Researcher: The target is a CARD domain-containing protein from Mytilus: MLHTHQIQLQKNYMMFVHGVDCKTDIADHLYQSDVLSTDEKEEICNSALTELESNRILYHILFWKGEDAYTHLLEALKHGEYQDVATEMEKTELSDQEIQLCQIGKYNKV

The starting antibody Fv, numbered sequentially along each chain, is: VH: EVQLQQSGAELVKPGASVKLSCTASGFTITYSIIHWVKQRPEQGLEWIGRIDPSDGKTKYDPKFQGKATITADTSSNTAYLQLSSLTSEDTAVYYCARISGEQYWGQGTTLTVSS VL: DIVLTQSQKFMSTSVGDRVSVTCKASQNVFNILAWYQQKPGQSPKALIYSASTRYSGVPDRFTGSGSGTDFTLTISNVQSEDLAEYFCQQSPFGLFTFGGGTKLEIK

Folding the sequences together gives this model.
């Protein structure tokens, strides 16, 4: 996940983990898009987990995924009837300092 | 043109069951979540549940567990709401809807439960 | 479970007025709240999602505000066609809940 996307997702953490049911269309869509492995989808969709527990696991997994993961998450949310969550995540702006740190990190360190 | 066409008004006796239909045109229900909503004047809009026609999985409001059964037939592009053990409290207008993206609502079906 | 309360069941206004319909959530719903309009004899119509974002084709005189637990739908320059019942709605974990509704009368 791009560093700018990680910041957007983190700023919306409470809304995301308390607002969605990721066990249904979201997990299926992310598996179809090759963001989730079979094992990761099975872990998230475990019927013994609460929705909140599954959402926290998905959030953690997504941080370590490729640069397209955030875009696929937004698409999955829209298809899963969470377009309001997706809209709020898309509207989340980074400060000029956050943008600069992403650019500096790209050139100076990572 | 996207439409959800609901079945006609029903007059049924207490204790019976009824099956209401909702047929889509202009899109394939297989790729859409279909919702059912009950409306009585005193209680406004009540969400009953939803179905994903692609795999038949459902979710219900707890108040409708055991009262309502939502099914879909992808070959006829139709979703169904079955209501069992009807009482006068089931007298209402019932809507089907596709809420994802642009929203489309059926015209409603009036159910009257009367002896 | 989250309960949405619309404390005013009926409101009366005149064309050109400004009215506000309120909705209170029993728990924090962030800004994930929608508003619906239902005109007499018609199906419900979505007006607003994410507390303040209008659906396409919804007139600018409909504005949503609030976050957390307290939300308001404001209708500026009320028109005769705004005669309807208004509902707030939210869907935590994909489970839909509607407010009890507010019937707006136009004198």
């Amino acid at each position: 996940m791009l560093h700018t996307h990680q910041i957007q997702l983190q700023k919306n953490y409470m809304m995301f983990v308390h607002g969605v049911d990721c066990k249904t269309d979201i997990a299926d869509h992310l598996y179809q898009s090759d963001v989730l492995s079979t094992d990761e989808k099975e872990e998230i969709c475990n019927s013994a987990l609460t929705e909140l527990e599954s959402n926290r696991i998905l959030y953690h997994i997504l941080f370590w995924k490729g640069e397209d993961a955030y875009t696929h998450l937004l698409e999955a949310l829209k298809h899963g009837e969470y377009q309001d969550v997706a809209t709020e995540m898309e509207k989340t702006e980074l400060s000029d300092q956050e943008i600069q740190l992403c650019q500096i990190g790209k050139y100076n360190k990572v | 043109e996207v439409q959800l066409q609901q079945s006609g008004a029903e007059l049924v006796k207490p204790g019976a069951s009824v099956k209401l239909s909702c047929t889509a045109s202009g899109f394939t229900i297989t790729y859409s979540i279909i919702h059912w909503v009950k409306q009585r004047p005193e209680q406004g809009l009540e969400w009953i549940g939803r179905i994903d026609p692609s795999d038949g999985k459902t979710k219900y409001d707890p108040k409708f567990q055991g009262k309502a059964t939502i099914t879909a037939d992808t070959s006829s592009n139709t979703a169904y709401l079955q209501l069992s053990s009807l009482t006068s409290e089931d007298t209402a207008v019932y809507y089907c809807a596709r809420i994802s993206g642009e929203q489309y609502w059926g015209q409603g079906t009036t159910l009257t439960v009367s002896s | 479970d989250i309960v949405l309360t619309q404390s005013q069941k009926f409101m009366s206004t005149s064309v050109g007025d400004r009215v506000s319909v309120t909705c209170k959530a029993s728990q924090n719903v962030f800004n994930i709240l929608a508003w619906y309009q239902q005109k007499p004899g018609q199906s419900p119509k979505a007006l607003i999602y994410s507390a303040s974002t209008r659906y396409s084709g919804v007139p600018d005189r409909f504005t949503g505000s609030g976050s957390g637990t307290d939300f308001t739908l404001t209708i500026s320059n009320v028109q005769s066609e705004d005669l309807a019942e208004y509902f707030c709605q939210q869907s935590p974990f994909g489970l839909f809940t509607f407010g009890g509704g507010t019937k707006l009368e136009i004198k």

Modeller: All structures and effects discussed here are computed predictions, with no binding measurements behind them.

Researcher: The first candidate is VH R50G + VL F30A + VL S91N. VH Arg50 forms salt bridges with target Asp25 and Glu81, VL Phe30 rests against target Met14 and Met15, and VL Ser91 grazes target Gly19 and Tyr82. What happens?

Modeller: Predicted affinity decreases sharply, and the complex has no reliable placement. Removing both a charged anchor and a hydrophobic contact is a plausible cause, though the three mutations cannot be separated. The starting design remains the parent.

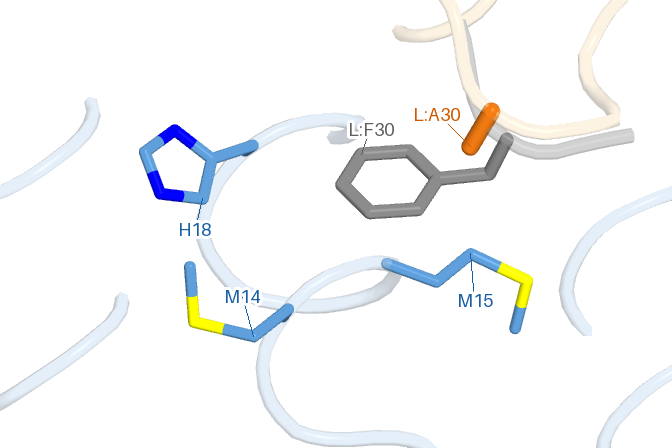
VL F30A, overlaid on the starting pose near target Met14, Met15 and His18, with the old side chain gray, the new one orange and target residues blue. Only one of the repeated predictions is pictured each time, with dashes for its possible hydrogen bonds; the text goes by what most predictions agree on, which may be fewer bonds.

Researcher: What about VL F30Y + VL F93R? Phe30 covers the two methionines, while Phe93 in CDR-L3 contacts target His18, Val20 and Glu51 and makes a backbone hydrogen bond with target Gly19.

Modeller: The predicted effect is positive, and this becomes the parent. VL Tyr30 keeps the methionine contacts. VL Arg93 retains the Gly19 bond, adds a salt bridge with Glu51, and hydrogen-bonds to target His18 and Tyr82. Pairing with that acid may help, but neither mutation is tested alone.

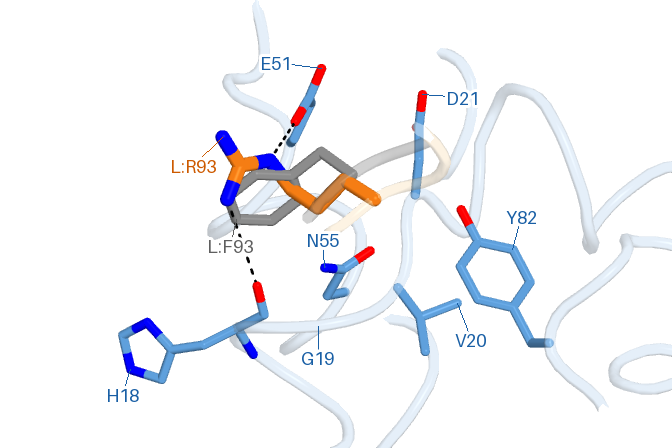
VL F93R with target His18, Gly19, Val20, Glu51 and Tyr82.

Researcher: VH Ser100 in CDR-H3 sits against target Glu81. How does VH S100G fare?

Modeller: It is computed to be unfavorable. Glycine hardly reaches Glu81, and VL Ser50 trades its contacts with target Thr87 and Glu88 for a bond to the target Asp84 backbone. Those shifts may explain the cost in this parent.

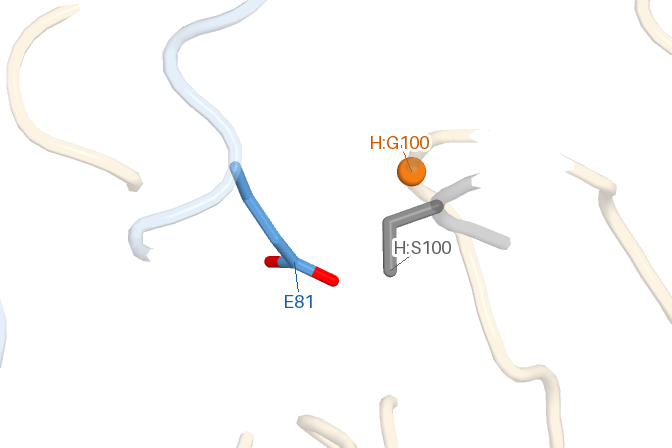
VH S100G beside target Glu81.

Researcher: And VL T53S, where the CDR-L2 threonine only brushes target Thr87 and Lys91?

Modeller: This candidate is predicted to bind more weakly. Serine makes no consistent target contact, and VL Ser50 again gains the Asp84 backbone bond. The missing methyl group may support local packing, but such faint contacts explain little.

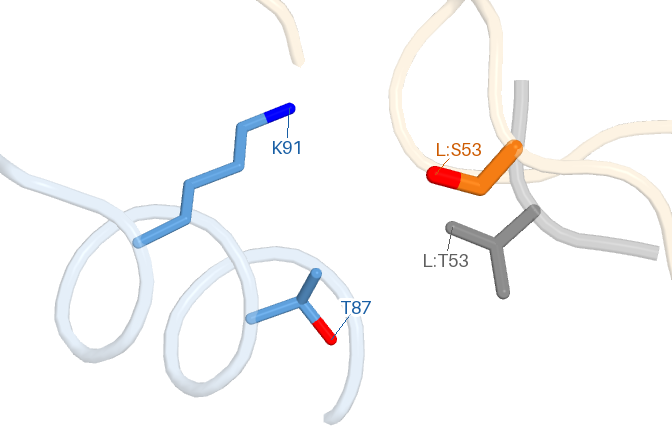
VL T53S near target Thr87 and Lys91.

Researcher: Next is VH I33L + VL N31K + VL F96R. VH Ile33 touches target Glu81, VL Asn31 hydrogen-bonds to target Glu88, and VL Phe96 has no stable target contact.

Modeller: Predicted affinity increases, so all three are carried forward. VH Leu33 still touches Glu81, and VL Arg96 now forms a salt bridge with it. VL Lys31 lies against Glu88 without the hydrogen bond, close to the like charge of target Lys91. The new salt bridge is an appealing explanation, though it is not isolated.

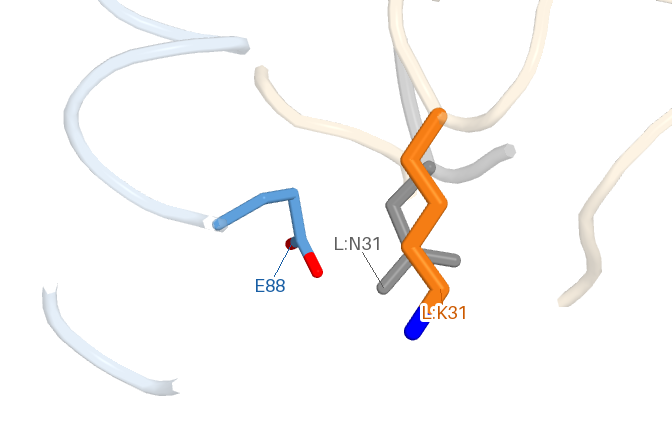
VL N31K beside target Glu88.

Researcher: In this parent, VH Ser100 still contacts target Glu81. What does VH S100G do here?

Modeller: The predicted effect is neutral, and the parent stays. Glycine skims target Glu81 and Gln83. Perhaps the serine matters less with VL Arg96 holding Glu81: a mutation's cost can depend on its neighbors.

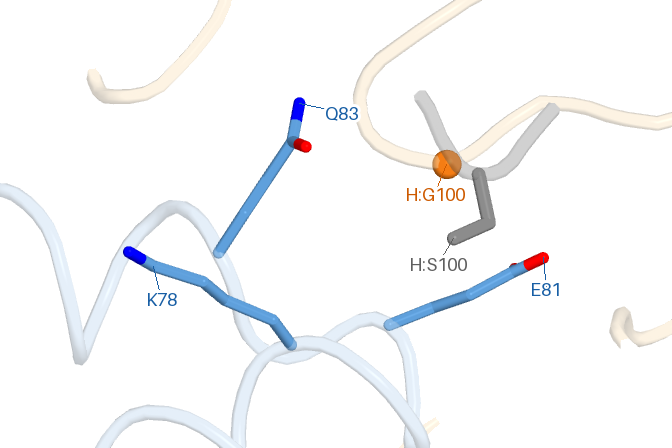
VH S100G near target Lys78, Glu81 and Gln83.

Researcher: VL Ser50 nestles against target Asp84 and Thr87 and hydrogen-bonds to target Glu88. What about VL S50L?

Modeller: It is computed to be strongly unfavorable. Leucine touches all three and its backbone bonds to Asp84, but the Glu88 hydrogen bond disappears. A bulky nonpolar group probably sits poorly between two carboxylates where a small hydroxyl fits.

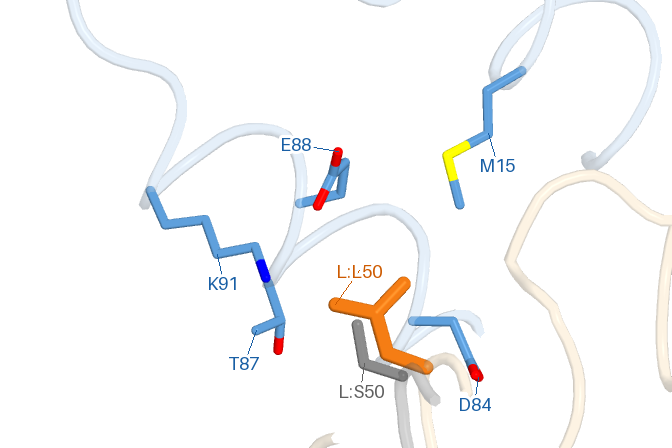
VL S50L among target Asp84, Thr87 and Glu88.

Researcher: How about VH K59G? This CDR-H2 lysine forms salt bridges with target Asp21 and Asp25 and leans on target Thr24.

Modeller: The candidate is predicted to bind much more weakly. Glycine loses those contacts, VH Arg50 loses its own bridge to Asp25, and VH Asp52 ends up near that same acid. Two CDR-L3 backbone bonds to target Tyr82 also vanish. The lysine appears to hold a wider network together.

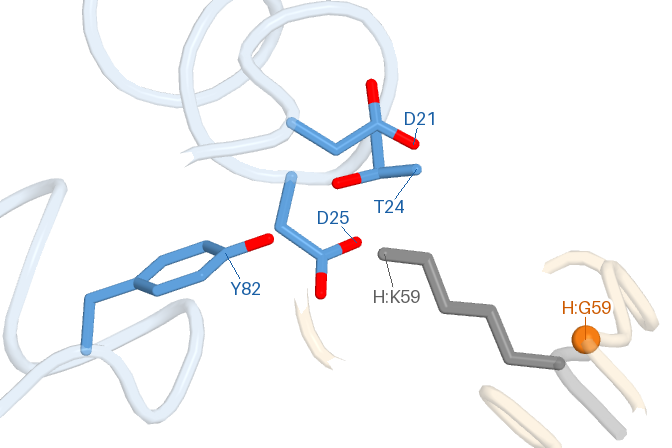
VH K59G with target Asp21, Thr24, Asp25 and Tyr82.

Researcher: Consider VH L33I + VL R93G. VH Leu33 touches target Glu81. VL Arg93 bridges to target Glu51, and its backbone bonds to target Gly19 and Tyr82.

Modeller: Predicted affinity is essentially unchanged, so the parent is kept. Isoleucine retains the Glu81 contact, and glycine preserves both backbone bonds while giving up the salt bridge. This suggests that the backbone at VL 93 matters more here than its charge.

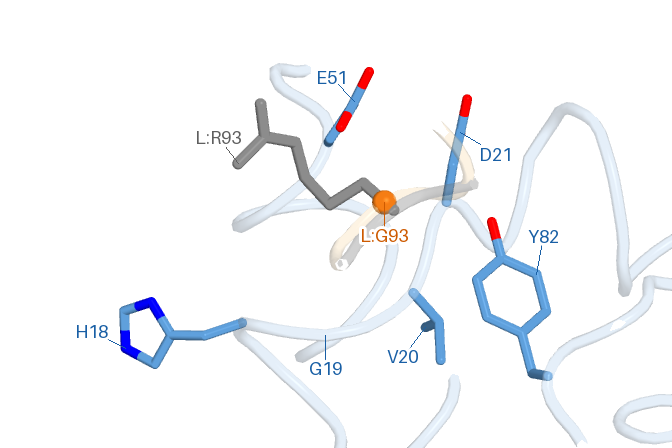
VL R93G with target His18, Gly19, Glu51 and Tyr82.

Researcher: VL Pro92 makes only glancing contact with target His18 and Gly19. What does VL P92V give?

Modeller: It is computed to be favorable and becomes the parent. Valine touches just as lightly, but neighboring VL Arg93 regains its bond to the His18 backbone and its contact with target Val20. VL Tyr49 also gains a hydrogen bond to target Gln83. The benefit is probably indirect, with the loop settling differently without proline's constraint.

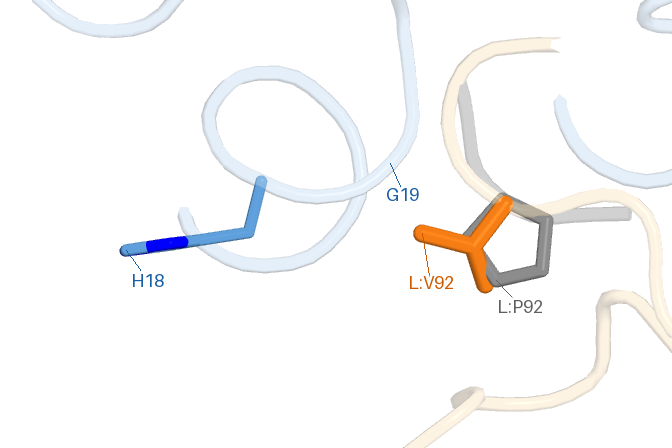
VL P92V beside target His18 and Gly19.

Researcher: Then VH G101A + VL I32V? VH Gly101 is at the edge of target Gln83, and VL Ile32 packs against target Gly19, Asp84 and Val85.

Modeller: The predicted effect is negative. VH Ala101 gains a backbone bond to Gln83, but VL Val32 reaches only Asp84. VH Ser100 and VL Arg93 lose contacts too. The shorter valine may leave a gap, although the alanine could share the blame.

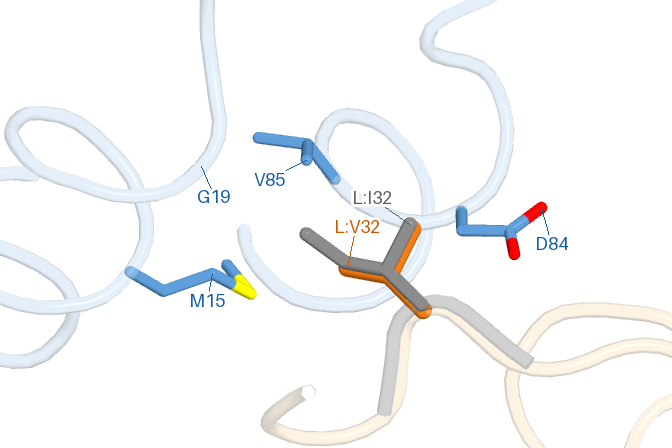
VL I32V with target Met15, Gly19, Asp84 and Val85.

Researcher: Take VL Y30F + VL Y49F + VL S91I. Tyr30 covers target Met14, Met15 and His18. Framework Tyr49 lies on target Gln83 and Thr87, hydrogen-bonding to the former. Ser91 grazes target Gly19, Tyr82 and Asp84.

Modeller: This is predicted to bind about as tightly as the parent, which stays. Both phenylalanines keep the packing, the Gln83 bond goes, and VL Ile91 remains peripheral. The rings seem to matter more than their hydroxyls.

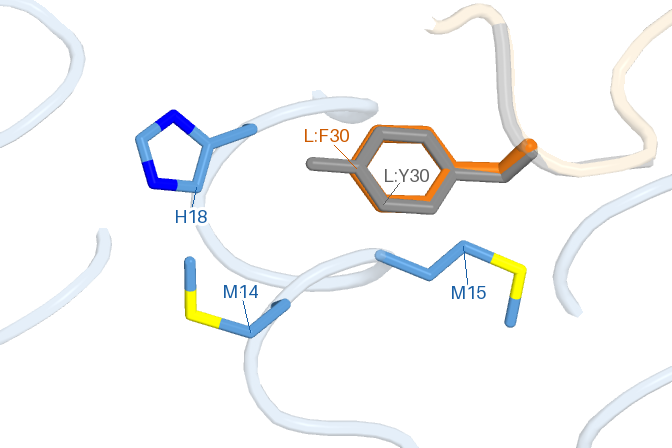
VL Y30F against target Met14, Met15 and His18.

Researcher: What about VH I99L, where the isoleucine scarcely meets target Glu81?

Modeller: Predicted affinity holds steady, and the mutation is not adopted. Leucine's contact is equally faint, so swapping these isomers probably changes little that the target encounters.

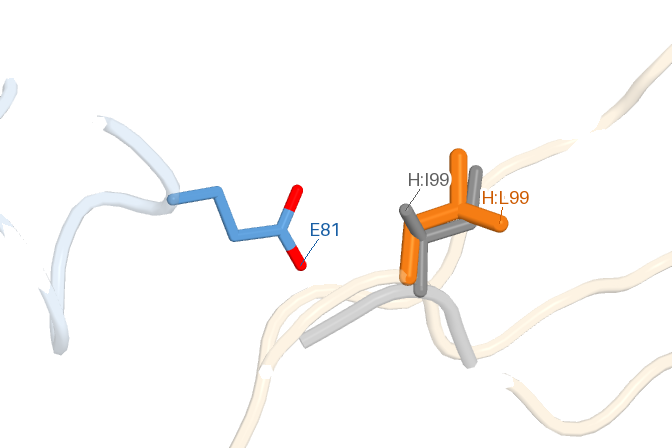
VH I99L near target Glu81.

Researcher: Now VH S100R + VL Y30I + VL R96Y. VH Ser100 touches target Glu81 and bonds to it through the backbone, VL Tyr30 spans target Met14, Met15 and His18, and VL Arg96 bridges to Glu81.

Modeller: Predicted affinity decreases. VH Arg100 keeps the backbone bond and reaches target His79, but VL Ile30 misses His18, and VL Tyr96 offers Glu81 only a hydrogen bond. Losing the charge pair and the ring's coverage may outweigh the added contacts.

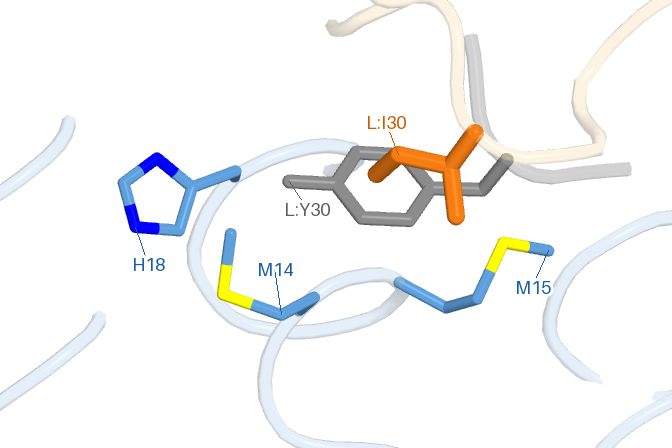
VL Y30I with target Met14, Met15 and His18.

Researcher: And VH L33S + VH K57R + VL Y49D? VH Leu33 contacts target Glu81, VH Lys57 pairs with target Asp28, and VL Tyr49 rests on target Gln83 and Thr87.

Modeller: The predicted effect is strongly negative. VH Arg57 bridges to both target Asp25 and Asp28, but VH Lys59 loses its Asp25 bridge. VH Ser33 hardly touches Glu81, and VL Asp49 replaces the ring's packing with a negative charge near target Asp84. Repulsion and lost packing are both likely contributors.

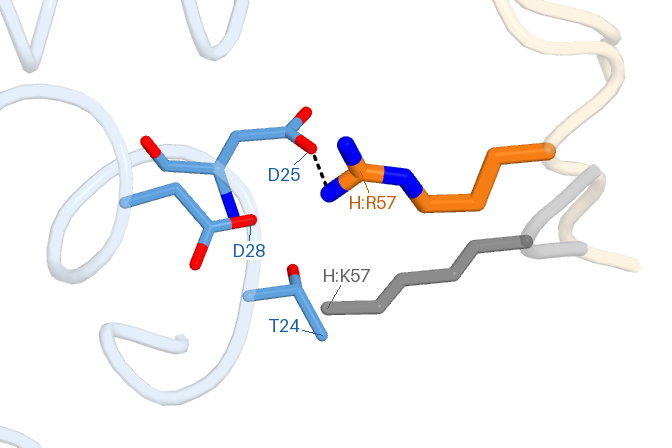
VH K57R with target Thr24, Asp25 and Asp28.

Researcher: How does VH I99L + VL Y49F + VL S91T compare? VH Ile99 and VL Ser91 touch the target only lightly, while VL Tyr49 packs against target Gln83 and Thr87 and bonds to Gln83.

Modeller: It is computed to be neutral, leaving the parent in place. VH Leu99 and VL Thr91 stay marginal, and VL Phe49 preserves the packing. Again the tyrosine's hydrogen bond looks dispensable.

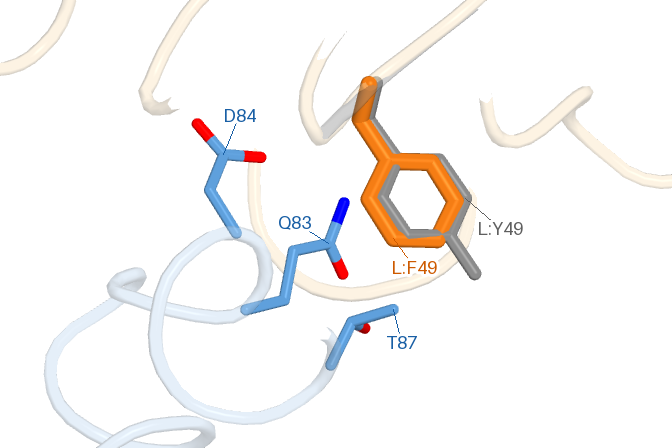
VL Y49F with target Gln83, Asp84 and Thr87.

Researcher: Which design comes out best overall?

Modeller: The one carrying VH I33L and VL F30Y + N31K + P92V + F93R + F96R. It has a confidently modelled interface and is predicted to bind far more tightly than the start: VH: EVQLQQSGAELVKPGASVKLSCTASGFTITYSLIHWVKQRPEQGLEWIGRIDPSDGKTKYDPKFQGKATITADTSSNTAYLQLSSLTSEDTAVYYCARISGEQYWGQGTTLTVSS VL: DIVLTQSQKFMSTSVGDRVSVTCKASQNVYKILAWYQQKPGQSPKALIYSASTRYSGVPDRFTGSGSGTDFTLTISNVQSEDLAEYFCQQSVRGLRTFGGGTKLEIK

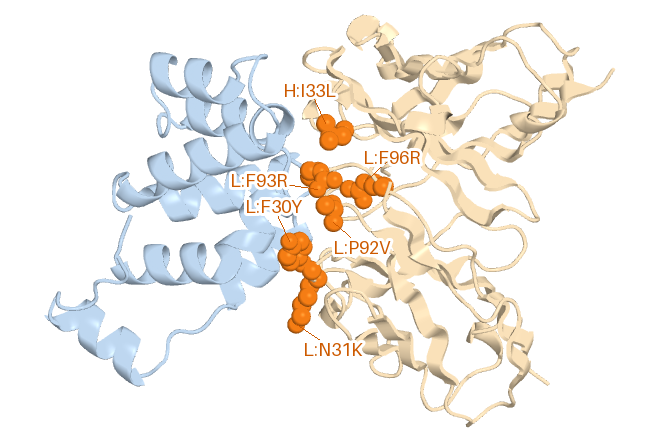
The final complex, with the target pale blue, the binder pale orange and side chains that differ from the start as orange spheres.

Researcher: So what does this target want from a binder?

Modeller: The predictions favor positive charge facing its acids. VH Lys59 at target Asp21 and Asp25 has the clearest support, flanked by VH Arg50 and Lys57. Target Glu81 is met by VL Arg96, a hydrogen bond from VH His35, and leucine or isoleucine at VH 33.

They also favor a small polar residue at VL 50 and, on evidence from combined mutations, aromatic rings at VL 30 and 49 and isoleucine at VL 32. Valine is preferred to proline at VL 92, beside backbone bonds to target Gly19 and Tyr82, while VL 93 seems able to do without its side chain. The changes to avoid are stripping the CDR-H2 positive charges, shortening VL Thr53, and putting nonpolar bulk or another acid beside target Asp84 and Glu88.